# Fitting a nanobody to the Veg protein

A site that combines helices with a strand poses a mixed chemical problem. Helices mostly present side chains, both oily and charged, while a strand can also offer its backbone. A binder must cover the oily parts and replace the hydrogen bonds that polar groups give up as water leaves. Here the site belongs to the Veg protein from Bacillota, and the binder is a nanobody.

The target sequence is MKPKTSIDSIRMKLDSHLGKRIKVRANEGRKRISVKEGILENTYPSIFVIRLDDESGRAVTWSYIDVLTDSVQIQFLEEAQEVSADS

The starting nanobody is EVQLVESGGGLVQPGGSLTLSCAASGFTVSDYDMAWYRQAPGKKRELVAYIDYGGSTIYMDSVKGRFTISRDNAKNSVYLQMNSLRAEDTAVYYCAKFVGIDDPGILRTKHYWGQGTLVTVSS

Computed backbone of the complex, before any changes:
Amino acid sequence: MKPKTSIDSIRMKLDSHLGKRIKVRANEGRKRISVKEGILENTYPSIFVIRLDDESGRAVTWSYIDVLTDSVQIQFLEEAQEVSADS
Amino acid sequence: EVQLVESGGGLVQPGGSLTLSCAASGFTVSDYDMAWYRQAPGKKRELVAYIDYGGSTIYMDSVKGRFTISRDNAKNSVYLQMNSLRAEDTAVYYCAKFVGIDDPGILRTKHYWGQGTLVTVSS
């Protein structure tokens, strides 16, 4: 099977990590880069939602287009921990 | 063999227009997502315009209303119509074919790239 559209591929990759911790680097303009960590809470058709780890407990959203344009870069922290013994 | 050959770049005055062409061989453009990216010296490559195999299009905010991506399936080609050009549009423009997601630890798209065509917008 040929790859799905790039938007579908991004959404499906994120969907496979629902409920897991991710790190998001976002270009907010005006010479600011933000780095956020939290739990991937939802993957809607056009956007995804992260529940932040910070004391606010706020949810933030980005679109899959933001990932496609490299305005948002996502790292899946589960792979970085390599904690397979717990399963 | 997959090949992407860009053409149509050149020198243009601000406010001017150019049409970039991307002739594809080795695959059918309507079966894949296609895009135009650009890279200015010392900067990261950035998406400019995107067309999925179903014909839906996406543009970066800075080019919306000025640039139009299209394809001609009979010529197996993709186009970028650039109007109202600005100095910040100066870059090497690359035609790209989406291949897939590259790395399981980092969400990053993978593409095949053409050789690029230079667009210079001089004031």

All structures are predicted, and every effect on binding is computed from them rather than measured. Numbering runs sequentially along each chain and follows no antibody scheme. Each round modifies the best design so far and is compared with it.

## Round 1: L107Y

L107, in the binder's CDR3 loop, nestles among target I10, K13, L14, I74 and F76, and its backbone hydrogen-bonds to that of I74. Is tyrosine a gain or a loss for binding? A predicted loss, so leucine stays. The variant cannot be placed reliably, but a larger ring with a polar tip may fit this mostly oily pocket poorly.

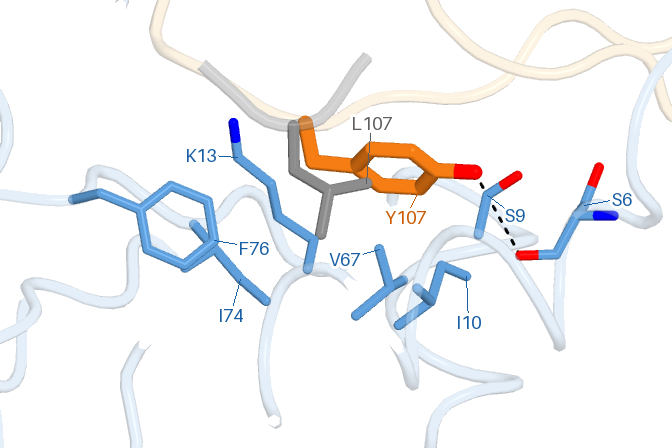
L107Y is shown with the old side chain in gray, the new one in orange, and target residues including I10, K13, I74 and F76 in blue. Throughout, dashed lines are the polar contacts of just the one model drawn; the description keeps to bonds found in a majority of the models.

## Round 2: I58E

In CDR2, I58 rests against target I65. Would glutamate help or hurt? Neither, according to the prediction, and isoleucine remains. The variant's position is uncertain, so its contacts cannot explain why a charge is tolerated.

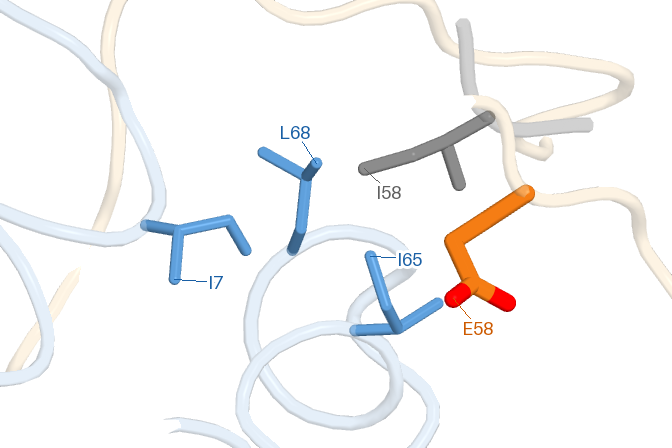
I58E is shown with target I7, I65 and L68.

## Round 3: D33K

D33 in CDR1 touches target T5 and hydrogen-bonds to the backbone of S6. Is lysine enhancing, neutral or detrimental? Detrimental to predicted affinity, so it is dropped. No dependable arrangement emerges, though lysine's inability to accept a hydrogen bond as aspartate does is a plausible cause.

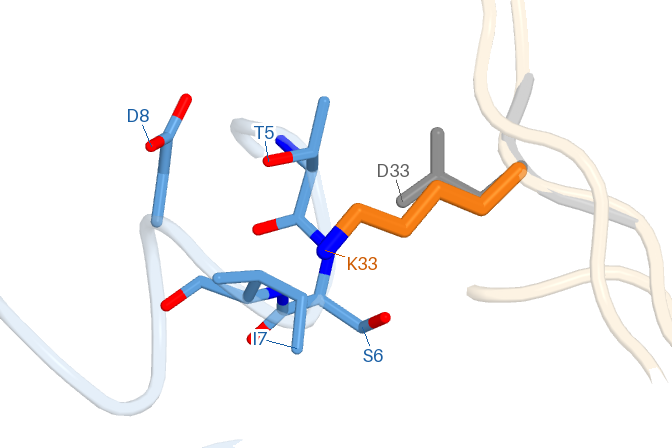
D33K is laid onto the earlier design's pose beside target T5, S6, I7 and D8.

## Round 4: I101R

CDR3's I101 lies against S9 and I10 on a target helix. Does arginine bring a gain or a loss? The model indicates a loss, and isoleucine stays. The new contacts are unclear, but a long, charged side chain may be hard to accommodate against this helix.

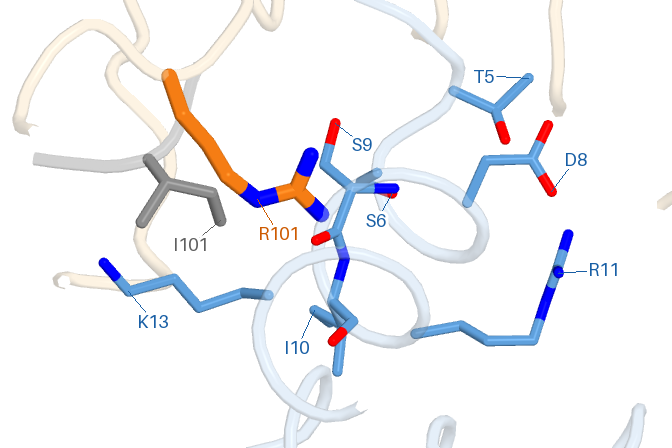
I101R is overlaid on the earlier pose near target S9, I10, R11 and K13.

## Round 5: I106Q

I106 in CDR3 only grazes target I74, Q75 and F76. Would glutamine help or hurt? Neither, really, in the model, so it is not kept. Q106 settles against target Q75, while binder Y50 loses its packing with target S6. An oily side chain seems optional here.

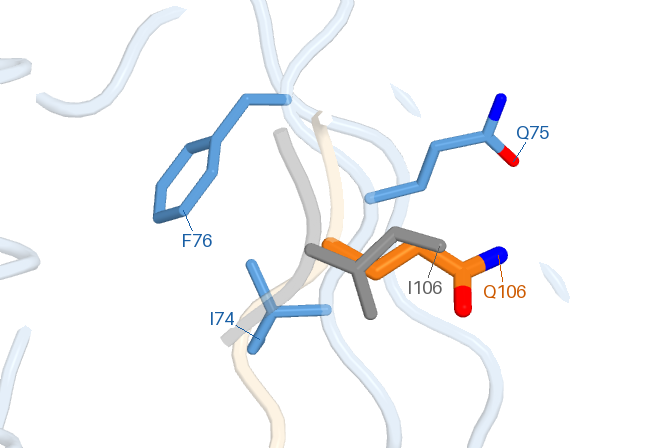
I106Q appears beside target I74, Q75 and F76.

## Round 6: Y32F and D33R

In CDR1, Y32 has no consistent target contact, while D33 engages target T5 and S6. How should phenylalanine and arginine together be classed? As detrimental to computed binding, and both are dropped. The geometry is unresolved and neither mutation is isolated, although D33K suggests that a positive charge replacing aspartate contributes.

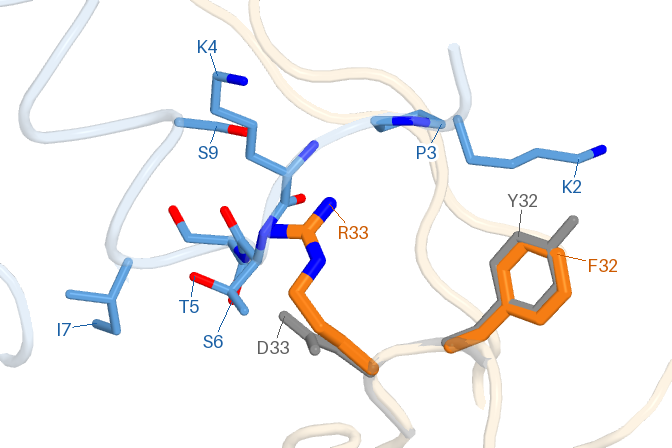
Y32F and D33R are laid onto the earlier pose near target K4, T5 and S6.

## Round 7: I106T

Binder I106, which brushes the target strand from I74 to F76, now becomes threonine. Gain or loss? Seemingly a wash in the prediction, so isoleucine remains. No trustworthy placement is available, but the result agrees with glutamine in suggesting an undemanding position.

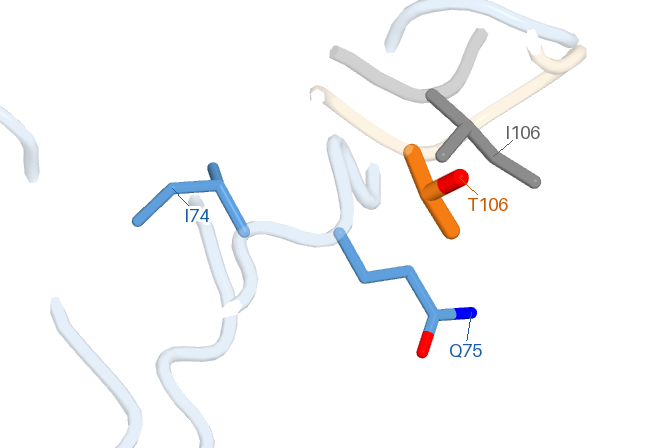
I106T is drawn with target I74 and Q75.

## Round 8: I101A

Alanine trims binder I101, which meets target S9 and I10. Does that help or hurt? Predicted binding hardly moves, and the design stays as it is. The new contacts are uncertain, but isoleucine's bulk appears dispensable, so arginine's penalty probably comes from what it adds.

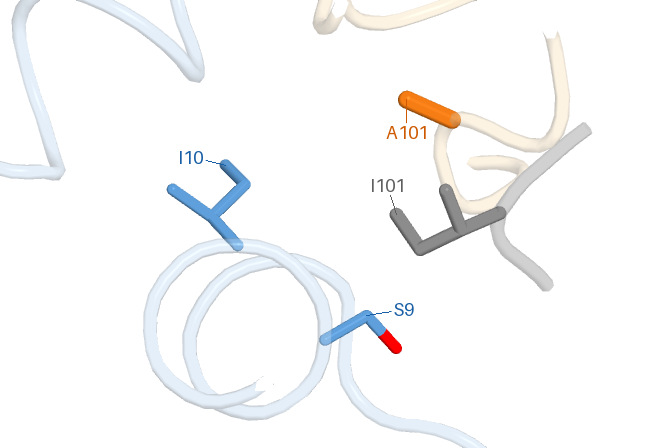
I101A is shown beside target S9 and I10.

## Round 9: I101L and L107Q

Binder I101 touches target S9 and I10, and binder L107 fills the pocket between helix and strand. Are leucine and glutamine enhancing, neutral or detrimental? Detrimental in the model, so the starting design stands. With no settled structure and paired mutations, the cause is open, though a polar amide in the oily pocket is the likelier culprit.

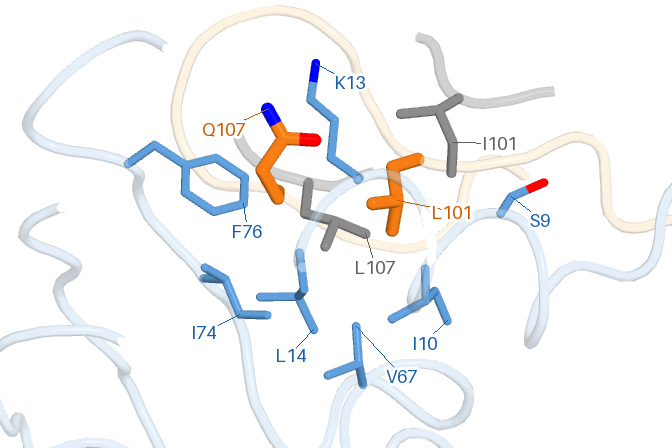
I101L and L107Q appear with target S9, I10, L14, I74 and F76.

## Round 10: G105I

G105 in CDR3 forms a backbone-to-backbone hydrogen bond with target F76. Is isoleucine a gain or a loss? A predicted gain, and it joins the best design so far. The same bond persists with no new contact to explain the improvement. Glycine is very flexible, so a side chain may help hold the loop in shape.

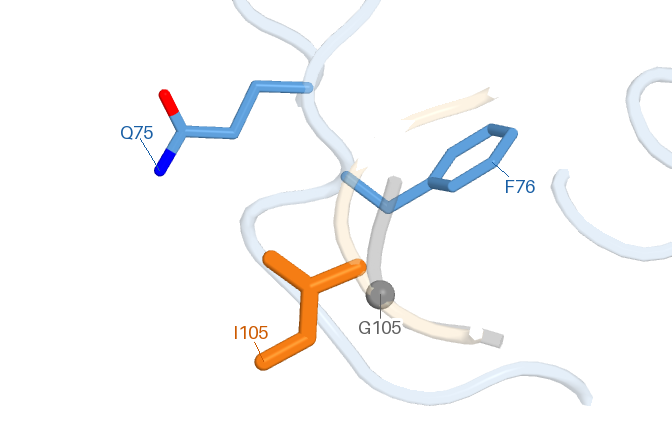
G105I is drawn beside target Q75 and F76.

## Round 11: I105W

Binder I105, bonded through its backbone to target F76, becomes tryptophan. Would this help or hurt? It hurts predicted binding badly, and isoleucine stays. The variant finds no convincing position on the target. Perhaps the large ring prevents the loop from lining up with the strand.

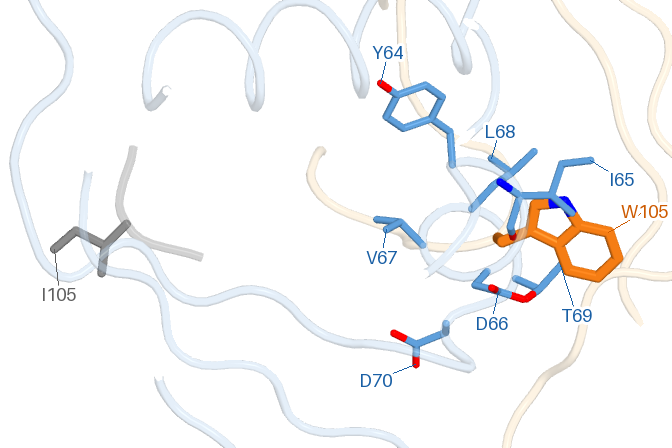
I105W is overlaid on the earlier pose, with target residues Y64 through D70 drawn.

## Round 12: G100L

G100 in CDR3 makes no lasting contact with the target. Is leucine enhancing, neutral or detrimental? Enhancing, by the prediction, and it is carried forward. L100 covers target S9 and I10, probably burying helix surface that glycine cannot reach.

Elsewhere, binder F98 meets target L68 as binder L47 leaves it, and binder Y50 trades its contacts with target S6 for packing against I7. The backbone of binder D103 also gains a hydrogen bond to target K13.

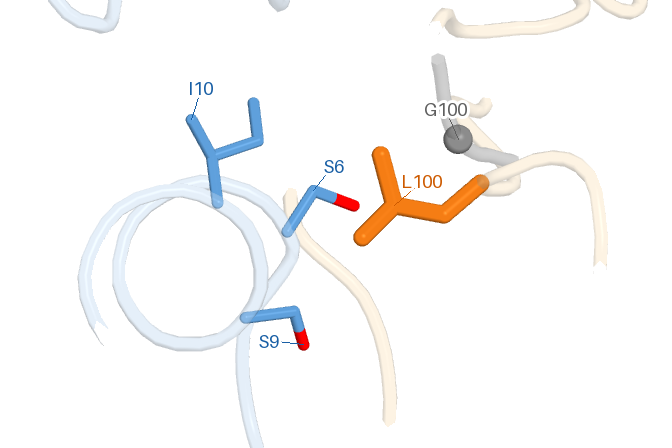
G100L is shown near target S6, S9 and I10, with the old binder laid onto the new pose.

## Round 13: R108W

CDR3's R108 forms a salt bridge with target D70 and leans on Q73. Is tryptophan a gain or a loss? A large predicted loss, so arginine stays.

W108 still touches Q73 but cannot pair with D70's charge, which likely accounts for much of the damage. Binder D103 also loses its bond to target K13, and binder L107 parts from target L14. A new salt bridge from binder D102 to K13 evidently does not compensate.

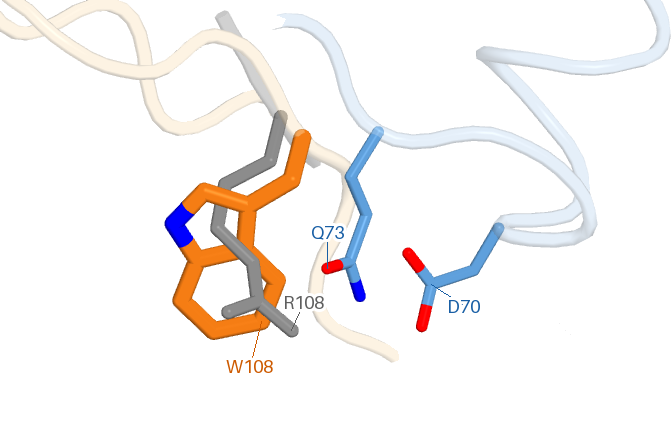
R108W appears with target D70 and Q73.

## Round 14: D103T

D103 in CDR3 hydrogen-bonds to target K13 through its backbone. Would threonine help or hurt? It helps in the model and is kept. The backbone bond survives, and binder D102 now lies against K13 and forms a salt bridge, although binder L107 loses touch with target L14. Removing a neighboring negative charge may free D102 to pair with the lysine.

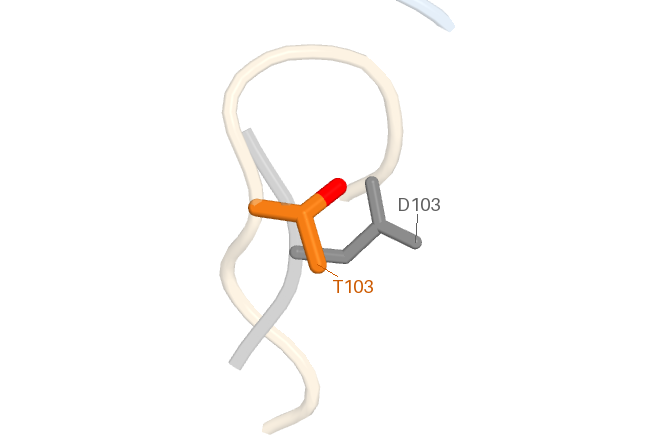
D103T is shown with no target residue close enough to be drawn.

## Round 15: Y53W and R108S

Y53 in CDR2 lies along target P3, K4 and T5, hydrogen-bonding to the backbone of P3 and K4. Binder R108 engages target D70 and Q73. How do tryptophan and serine rate? As detrimental to predicted affinity, and neither is kept.

W53 retains P3 and T5 without the hydrogen bonds, and S108 retains Q73 without the salt bridge. Either polar loss could be responsible.

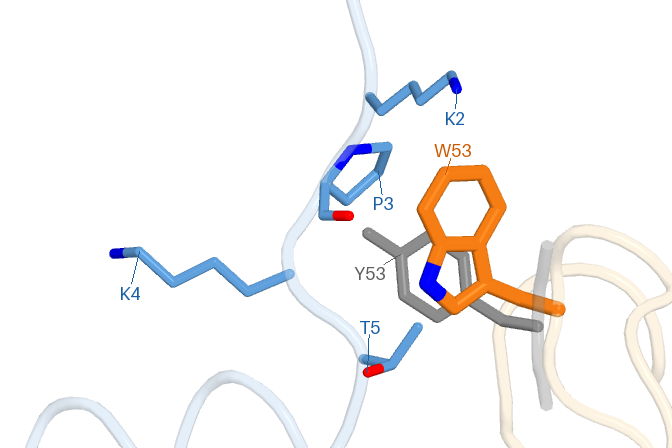
Y53W is drawn with target K2, P3, K4 and T5.

## Round 16: I105T

Binder I105 meets target F76 backbone to backbone. Is threonine a gain or a loss? Neither, in the prediction, so isoleucine remains. The bond is preserved, suggesting that a modest side chain matters more here than oiliness.

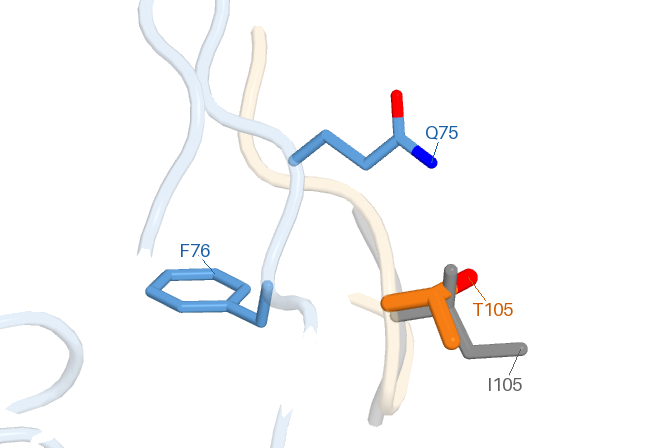
I105T appears beside target Q75 and F76.

## Round 17: F98L and L100I

In CDR3, F98 now rests on target L68, while L100 covers target S9 and I10. Would leucine and isoleucine, respectively, help or hurt? Together they help computed binding, and both are kept.

L98 still meets L68, I100 touches S6 and I10, and the backbone of binder T109 gains a hydrogen bond to target D70. Binder D33 loses its bond to the target S6 backbone, and binder Y50 and Y53 lose packing with target I7 and K4, respectively. The reshaped pair may seat CDR3 better, but neither mutation can be credited alone.

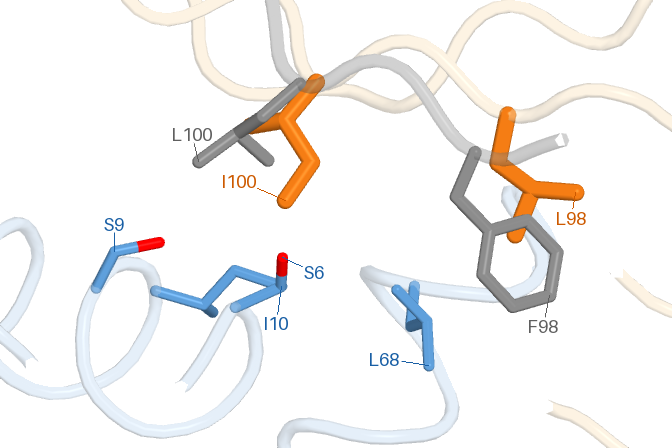
F98L and L100I are shown with target S6, S9, I10 and L68.

## Round 18: T109I

CDR3's T109 touches target L68, hydrogen-bonds to the backbone of V67 and L68, and uses its own backbone to bond with D70. Is isoleucine enhancing, neutral or detrimental? Detrimental in the model, so threonine stays.

I109 contacts target I10 and L68, and binder Y53 gains packing with target P3 and K4, but the hydrogen bonds at 109 disappear. The hydroxyl appears to be worth more than extra oily surface.

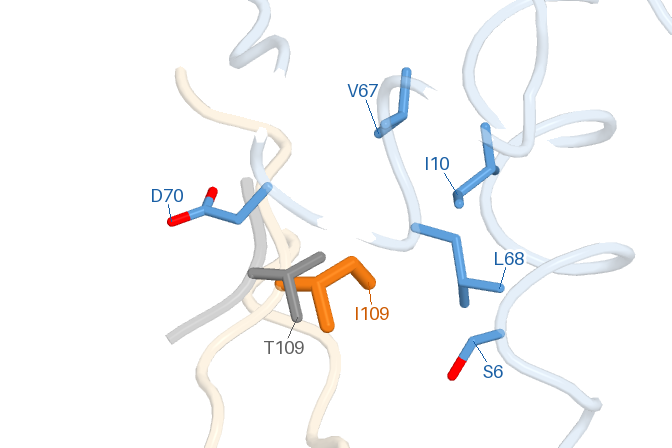
T109I is drawn with target I10, V67, L68 and D70.

## Round 19: I105S

Serine replaces binder I105, the backbone partner of target F76. Gain or loss? A predicted wash, and isoleucine is retained. The bond again persists. Since isoleucine, threonine and serine fare alike, the likely benefit is replacing glycine without adding tryptophan's bulk.

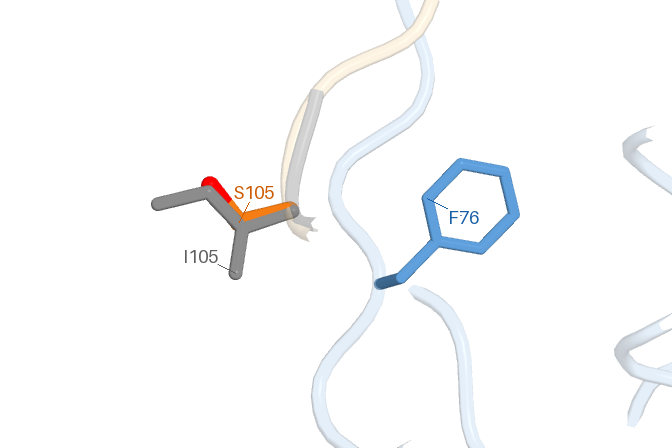
I105S is shown beside target F76.

## The best design overall

The best design comes from round 17 and differs from the start by F98L, G100I, D103T and G105I. Its predicted binding is far better than the start's, and its interface is modelled with confidence.

Its sequence is EVQLVESGGGLVQPGGSLTLSCAASGFTVSDYDMAWYRQAPGKKRELVAYIDYGGSTIYMDSVKGRFTISRDNAKNSVYLQMNSLRAEDTAVYYCAKLVIIDTPIILRTKHYWGQGTLVTVSS

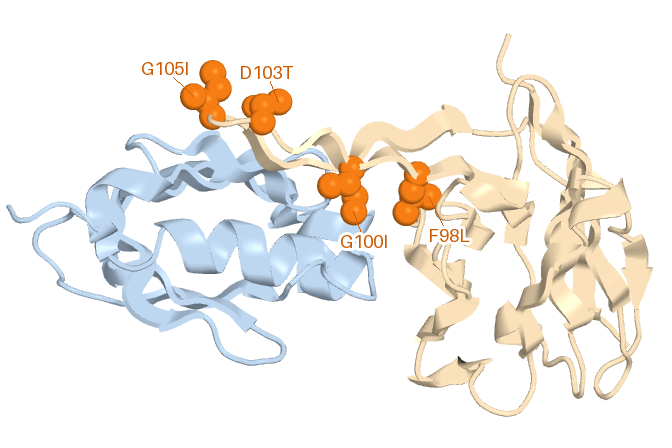
The whole complex shows the target in pale blue and the binder in pale orange, with side chains that differ from the start as orange spheres.

## What this target wants from a binder

The predictions favor an interface carried mainly by CDR3, with aliphatic side chains on the oily patches. Binder L107 sits among target I10, K13, L14, V67, I74 and F76. Binder I100 covers target S6 and I10, and binder L98 meets target L68.

Around these patches, they favor specific polar partners: binder R108 for target D70, binder D102 for target K13, binder D33 for target S6, and the hydroxyl of binder T109 for the target backbone at V67 and L68. Threonine is preferred to aspartate at 103. Binder positions 105 and 107 pair with the target strand through their backbones, with isoleucine, threonine or serine all suiting 105. Positions 58 and 106 tolerate the polar replacements tried.

The predictions argue against glycine at 100 or 105, tryptophan at 105 or 108, tyrosine at 107, positive charge at 33 or 101, and trading the hydroxyl at 109 for oily bulk.